The target is a SinR-like protein from Enterobacterales.

Target sequence: MARYIITYDLVNRKDYGPLIERIKKYRKWAHPLESVWIVMTDDSATKIRDDLKNCLDNDDKVLVMKTTQGASWSGLNNNVSEWIKNNPAS

Starting nanobody, numbered sequentially along its chain: QVQLVESGGGLVQAGGSLRLSCAASGSTLSDNFTGWYRQAPGKQRELVATIFKDGYIYYADSVKGRFTISRDNAKNTVYLQMNSLKPEDTAVYYCRHLEDNGDDSVYYWGQGTQVTVSS

This is the structural model for those sequences.
């Protein structure tokens, strides 16, 4: 199982609902920033990208990147901080 | 070379039904993502329904229980059955096909079909 960062730019403040629903289908996820999620999955980055693009519009942007172990943060809530500590990249 | 042709739109009274079709050529719908979008005048385009490869189906909250998306692989066609139509459903309906192209993926759109629901 690998750890991925998902980040996106949605044009014109469209409804995020279908995107959020699809990301939350991963059993392990965190939402550290408004447009940034972290997931743990055996799916490839390409599969994650295409699943998310299936609910996006032409002018929306998405980046999916596998993380290494190193992480630093500031200003995240306790739930997210604990999630990151408990779900290391390996 | 990928072409999507929508059909089945028209004028209908509130409470009525329509069935939209999206026939594809140059690509196989079963291997890729196909969904329905709509755009009303002066509004942004919105996702109405889409099928994921694992069989999960998303519906917008505004159409849940009234609309049904389905696919006929033998005819390479995706359908949208629209029941209990409301004036708010008036829009141009587009099918969209997402095809994986290596490091990126490519969207294809149909030309759209008008649905008008009168009160």

All structures and binding outcomes described here are computed predictions, not measurements.

The first mutant, S105I in the binder's CDR3, underperforms the starting design by a wide margin in silico. The serine hydrogen-bonds to target D50 and K53, and its backbone also bonds to K53. Isoleucine replaces the small hydroxyl with a branched hydrocarbon, probably a poor match for these charged neighbors. The mutant cannot be placed reliably on the target, so its own contacts are unknown.

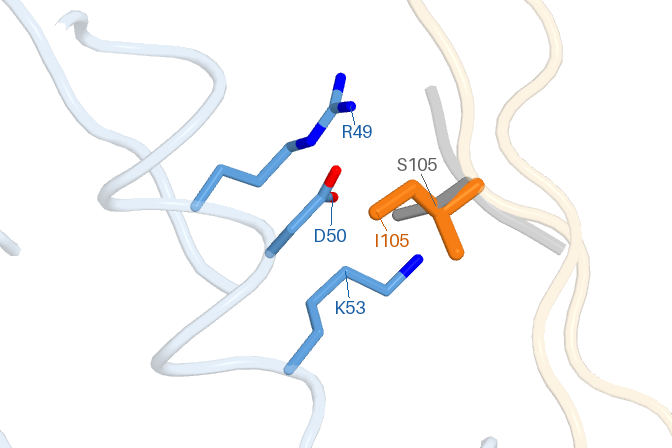
S105I laid onto the earlier pose near target R49, D50 and K53, with the old side chain in gray, the new one in orange and target residues in blue. Dashes in these pictures mark polar contacts in a single prediction; the text follows the consensus of the predictions, so the two can differ.

Y107F, also in CDR3, is predicted to impair binding severely. The tyrosine lies against target K53, D57 and N58 and hydrogen-bonds to the K53 backbone. Phenylalanine keeps the ring but lacks the hydroxyl, and no dependable pose emerges, suggesting that this polar anchor matters.

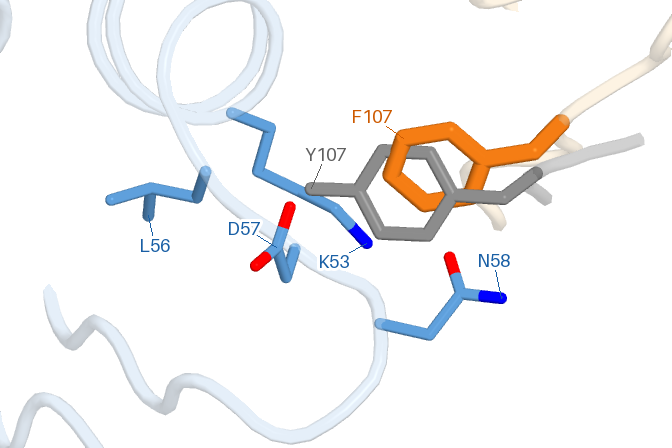
Y107F beside target K53, L56, D57 and N58.

With L98W+S105R, the modelled interaction gets much weaker. Binder L98 in CDR3 rests on target D50, K53 and N54, close to the hydrogen bonds made by binder S105. Both replacements are larger, and arginine could bring positive charge near target K53. The pose is uncertain, and this mutant alone cannot separate the edits.

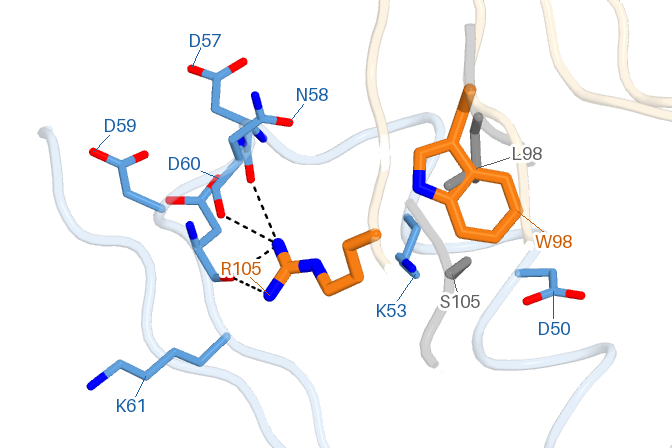
L98W+S105R with target D50, K53 and the stretch from D57 to K61.

The CDR2 pair T50D+Y56W strongly underperforms in silico. In the starting design, binder T50 touches and hydrogen-bonds to target N54, while binder Y56 bonds to target E21 and leans on K25. The edits introduce a charge at the first site and a bigger ring at the second. Either could be disruptive, and no trustworthy pose is available to show which.

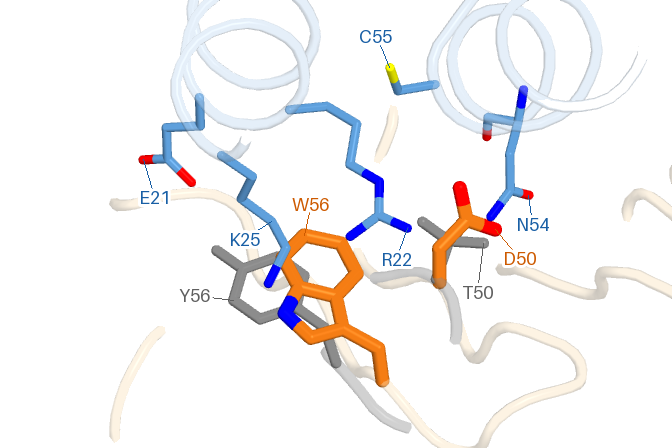
T50D+Y56W laid onto the earlier pose near target E21, R22, K25, N54 and C55.

T50Y+R96D is predicted to impair binding greatly. Binder R96 in CDR3 hydrogen-bonds to the backbone of target K53, N54 and L56. Arginine suits backbone carbonyls because it is a long-reaching donor, whereas aspartate is a short acceptor. Tyrosine also adds bulk at binder position 50, beside target N54. The complex is left unresolved, and neither edit can be singled out.

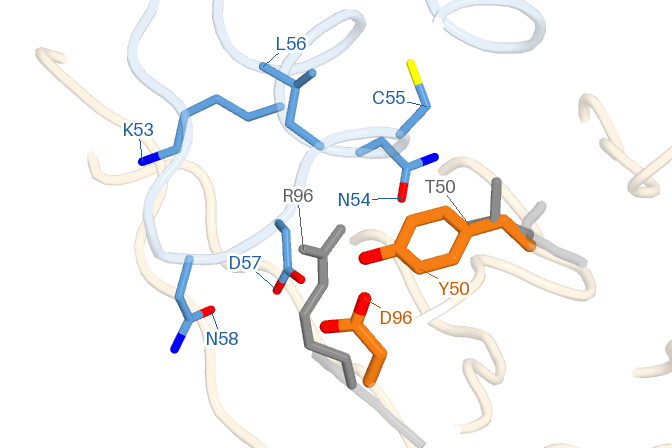
T50Y+R96D laid onto the earlier pose along target K53 to N58.

L98W on its own makes the modelled interaction far weaker, again without a reliable pose. The space that leucine fills against target D50, K53 and N54 may be too tight for an indole ring. This edit could therefore account for the earlier L98W+S105R result, leaving the effect of S105R unknown.

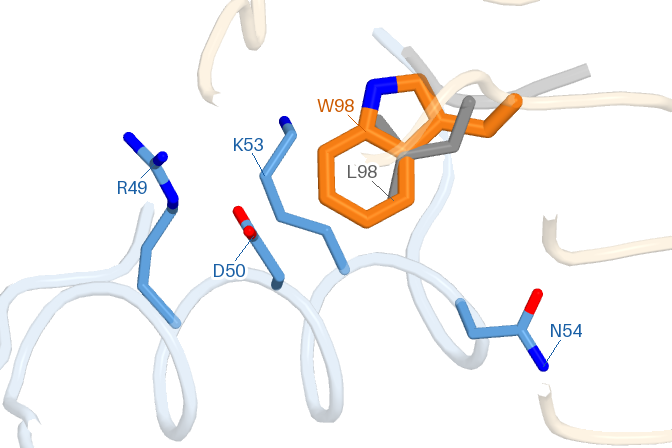
L98W near target R49, D50, K53 and N54.

Y58N in CDR2 underperforms heavily in silico. The binder's tyrosine covers target P18 and E21, and aromatic faces commonly sit well on proline rings. Asparagine offers much less surface, which may explain why the mutant finds no convincing position on the target.

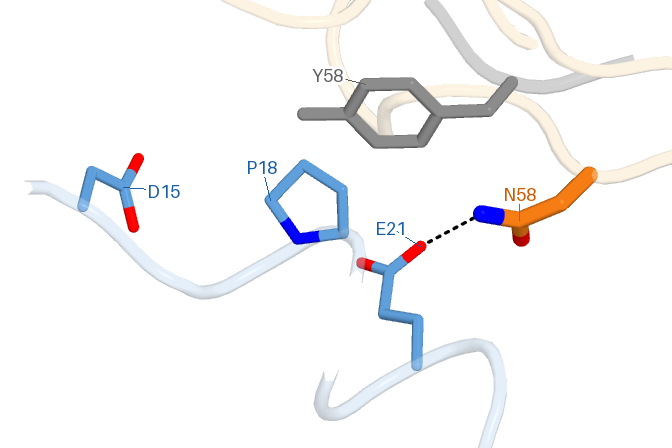
Y58N near target D15, P18 and E21.

For S105A, the modelled interaction is again much weaker and the pose uncertain. Alanine adds no bulk, so crowding is an unlikely cause. Like isoleucine, it lacks the hydroxyl, which points to the serine's hydrogen bonds with target D50 and K53 as important in the starting design.

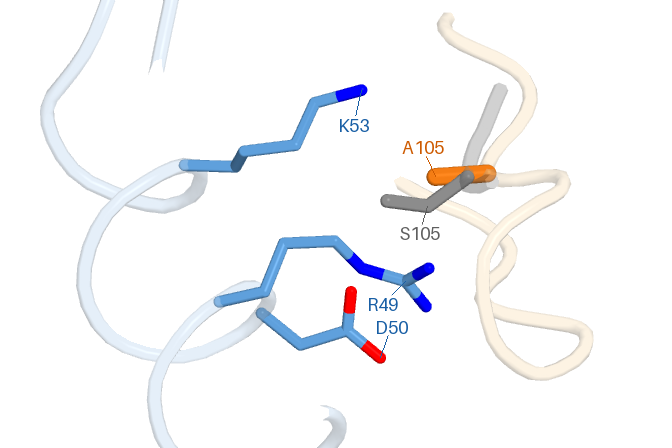
S105A laid onto the earlier pose near target R49, D50 and K53.

F33G in CDR1 is predicted to improve binding greatly. Phenylalanine presses on target D50, D51 and N54, a polar patch for so hydrophobic a ring, while glycine only grazes N54. Binder N32 now hydrogen-bonds to target D50 and N54, and binder F52 reaches target C55, although binder T50 and I51 lose bonds to N54. Removing the ring seems to let a better-matched neighbor approach. F33G is carried forward, and this mutant becomes the best design so far.

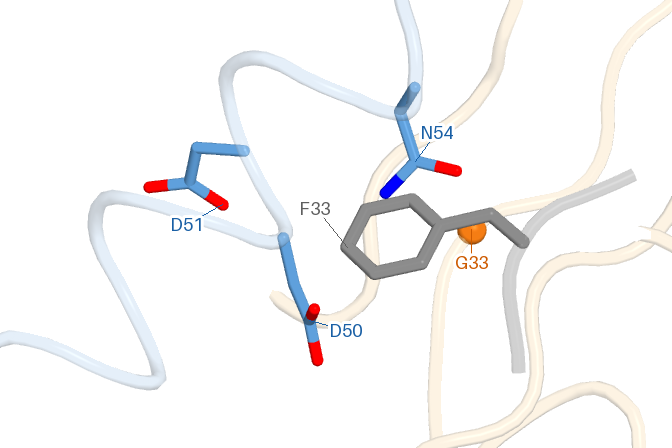
F33G beside target D50, D51 and N54.

Adding Y56N leaves predicted binding essentially unchanged. In the best design so far, this CDR2 tyrosine hydrogen-bonds to target E21 and lies against R22 and K25. Asparagine makes no lasting contact, so those interactions appear to contribute little overall. With no gain, the tyrosine stays.

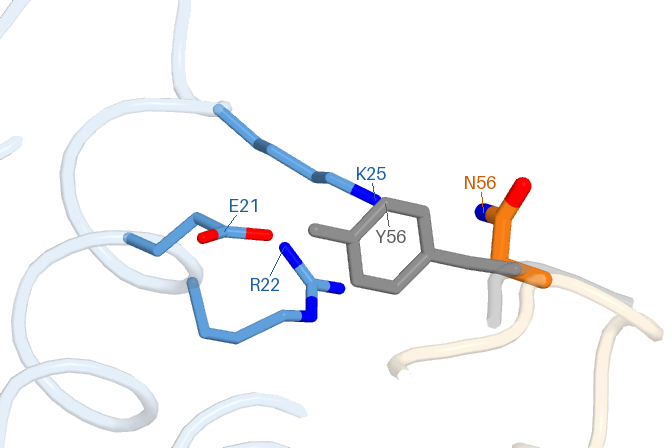
Y56N near target E21, R22 and K25.

Y107V underperforms the best design so far by a large margin in silico. Valine merely brushes target K53 and N58, giving up the tyrosine's packing and its bond to the K53 backbone. The binder's framework W109 also loses its hydrogen bond to target N58. A short nonpolar side chain apparently cannot span this site.

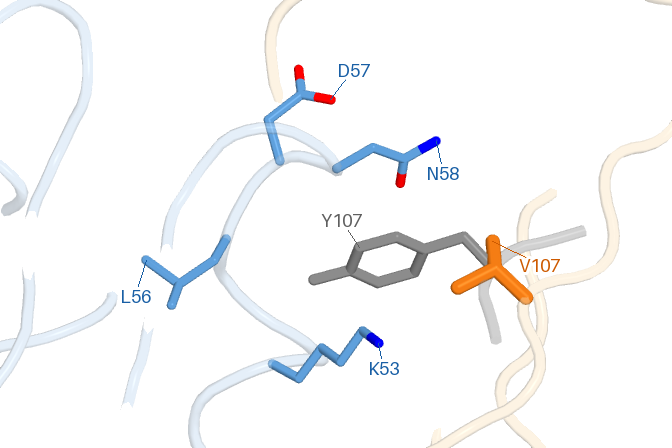
Y107V near target K53, L56, D57 and N58.

With Y58D, the modelled interaction weakens sharply and no reliable pose is found. Aspartate removes the binder's ring from target P18 and could be repelled by target E21. Since neutral asparagine also fares badly here, lost aromatic packing is the simpler shared explanation.

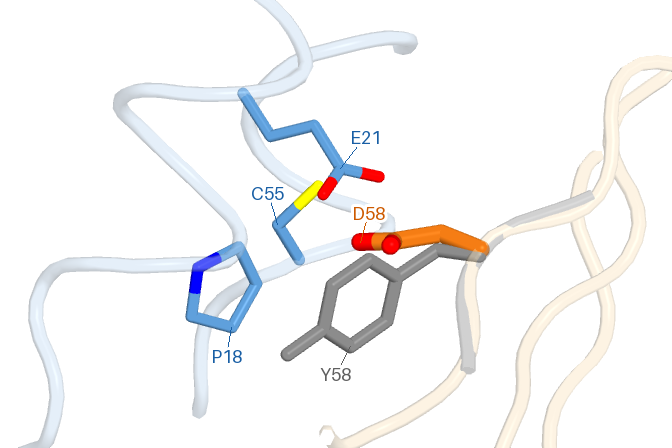
Y58D laid onto the earlier pose near target P18, E21 and C55.

T34N+D100S outperforms the best design so far in silico. Binder position 34 in CDR1 makes only glancing contact with target N54, before and after. In CDR3, D100 forms a salt bridge with target R49 but sits near the like-charged D50, whereas serine hydrogen-bonds to both. Binder Y107 gains a bond to the target L56 backbone, and binder R96 trades its bonds to the K53 and L56 backbone for one to the N54 side chain. Relief of repulsion is a plausible cause, though neither edit is tested alone. Both are carried forward with F33G.

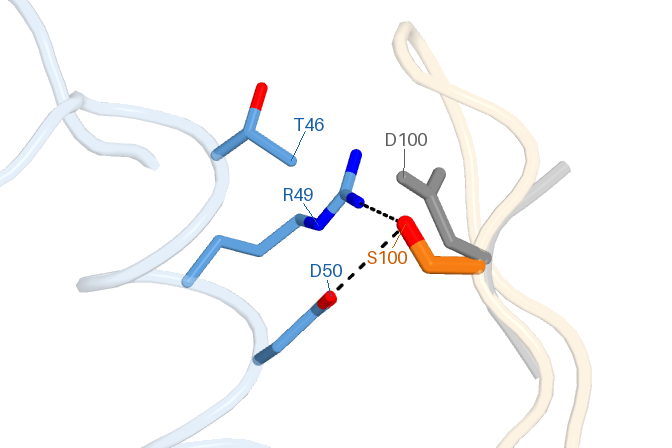
D100S, from the T34N+D100S mutant, near target T46, R49 and D50.

Y107F, tried on this updated design, is predicted to impair binding severely. This time there is a pose to inspect: the ring still lies on target K53, D57 and N58, but the hydrogen bonds to the K53 and L56 backbone are gone. Binder R96 also shifts from target N54 toward L56. Packing alone does not seem sufficient at position 107.

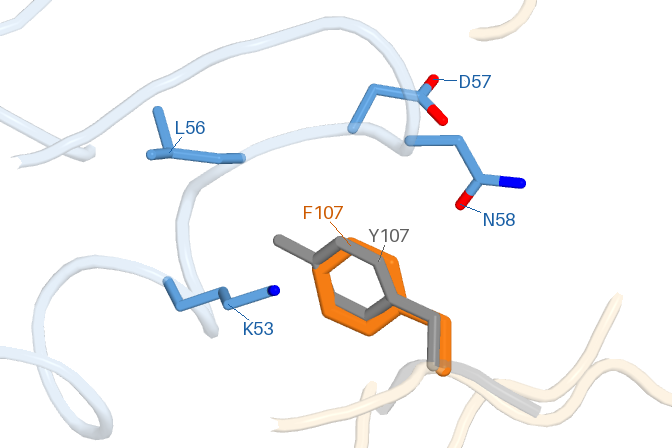
Y107F in the updated design, beside target K53, L56, D57 and N58.

L98G makes the modelled interaction much weaker, and the mutant cannot be positioned with confidence. Glycine removes the side chain that rests on target D50, K53 and N54, and may loosen CDR3 as well. Together with L98W, this suggests that the site needs filling by something of about leucine's size.

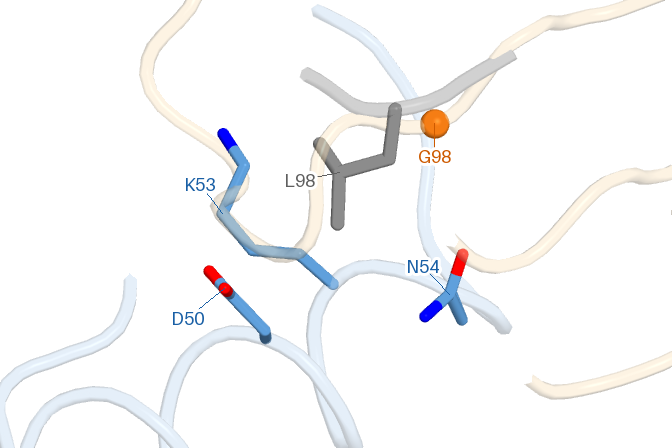
L98G laid onto the earlier pose near target D50, K53 and N54.

R96F falls far short of the best design so far in silico. Phenylalanine still touches target N54 but cannot reproduce the arginine's hydrogen bonds to that residue's side chain and backbone. Binder T50 gains packing on target N54, while binder W109 loses contact with target D57. As at position 107, the polar bonds appear to matter beyond simply occupying the space.

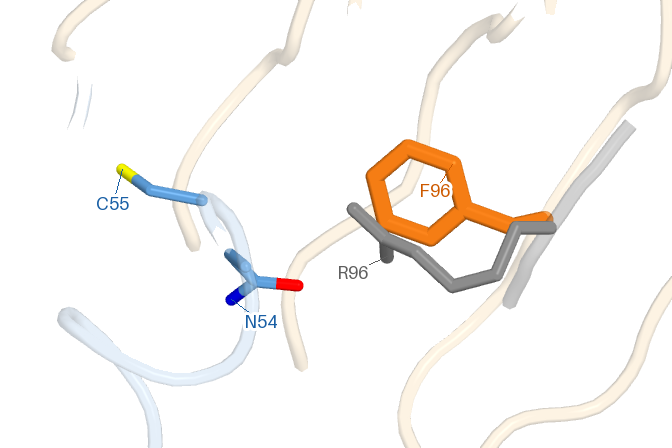
R96F beside target N54 and C55.

T28N in CDR1 performs about the same in silico. Neither threonine nor asparagine holds a contact with the target, which fits a position outside the interface. Binder Y56 picks up packing on target R22 without evident benefit, and the edit is not kept.

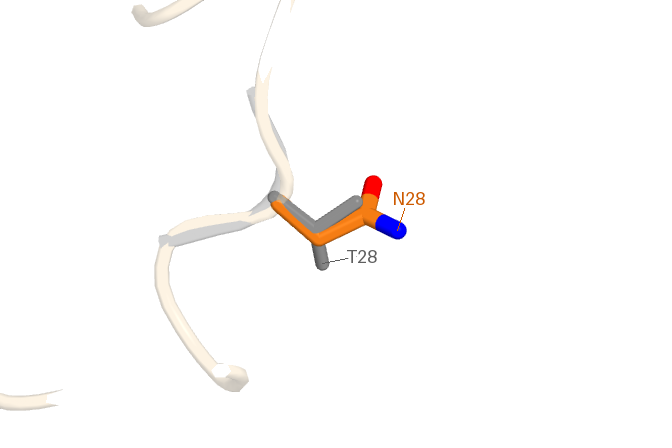
T28N, with no target residue close enough to be drawn.

The CDR3 pair D103K+Y107R is predicted to impair binding. Binder position 103 bonds to target R49 through its backbone, and lysine preserves that link. Arginine at 107 still lies on target D57 and N58 and bonds to the D57 backbone, but it loses the tyrosine's bonds and puts positive charge near target K53. Binder N32 and T50 lose hydrogen bonds too. The drop is smaller than with Y107F or Y107V, perhaps because arginine can still donate a bond, but the two edits cannot be disentangled.

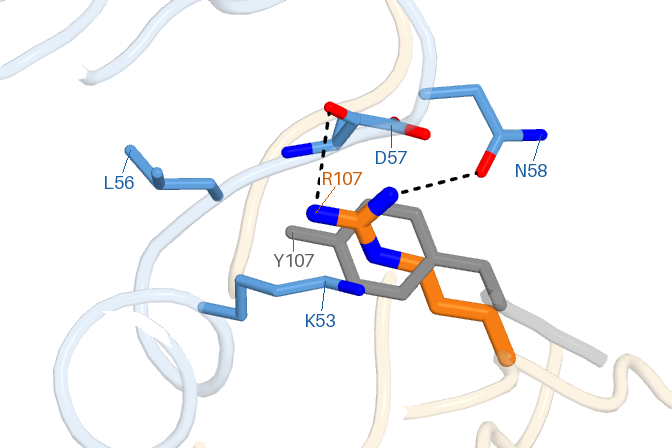
Y107R, from the D103K+Y107R mutant, near target K53, L56, D57 and N58.

With G33S, the modelled interaction gets weaker. The serine hydrogen-bonds to target N54, and binder Y37 gains a bond to that residue's backbone. However, binder N32 loses its bonds to target D50 and N54, and binder T50 loses its bond to the N54 backbone. As with phenylalanine, a side chain at position 33 seems to keep N32 from engaging, so glycine stays.

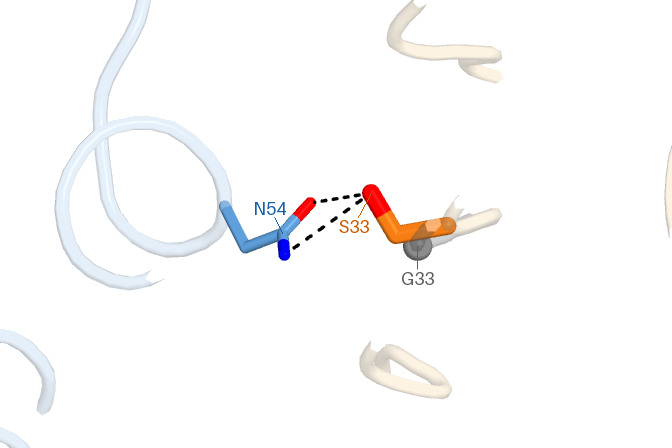
G33S beside target N54.

The best design overall carries F33G+T34N+D100S. It far outperforms the starting nanobody in silico, and its predicted interface is moderately confident.

Final sequence: QVQLVESGGGLVQAGGSLRLSCAASGSTLSDNGNGWYRQAPGKQRELVATIFKDGYIYYADSVKGRFTISRDNAKNTVYLQMNSLKPEDTAVYYCRHLESNGDDSVYYWGQGTQVTVSS

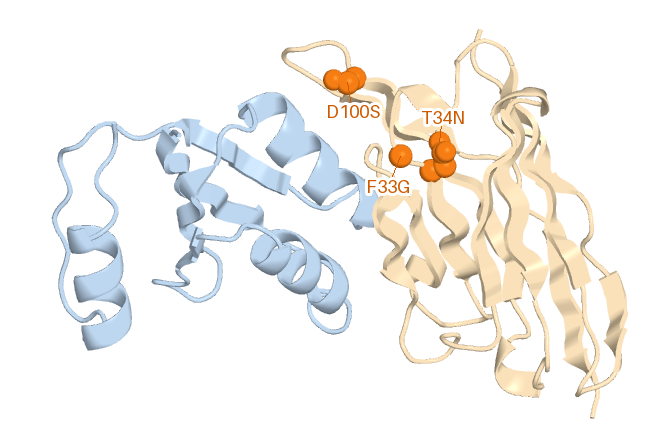
The whole final complex, with the target in pale blue, the binder in pale orange and the side chains that differ from the start as orange spheres.

The predictions favor a binder that meets the target's R49 to N58 stretch with well-placed hydrogen bonds and closely fitted side chains. Binder position 107 does best with tyrosine, whose ring packs while its hydroxyl reaches the target backbone. Position 96 favors arginine as a donor to target N54, and position 98 favors a medium-sized leucine. Glycine at 33 appears to free binder N32 to bond with target D50 and N54. Neutral serine at 100, tested only together with T34N, suits the adjacent opposite charges of target R49 and D50. Serine at 105 is worth keeping given its role in the starting design, although it is not among the final contacts.

On the target's other contacted helix, the predictions favor the aromatic ring of binder Y58 over P18 and E21, while binder positions 56 and 28 tolerate asparagine. Binder F52 packing, the salt bridges from binder D54 to target R22 and binder R45 to target D57, and the framework contacts of Y37, Q44, L47 and W109 persist, but no edit tests them directly.

The changes to avoid are a side chain at binder position 33, a much larger or smaller residue at 98, a small polar residue at 58, and nonpolar replacements at 96, 105 or 107. Negative charge near target D50 and positive charge near target K53 also look unfavorable, though that evidence comes only from paired edits.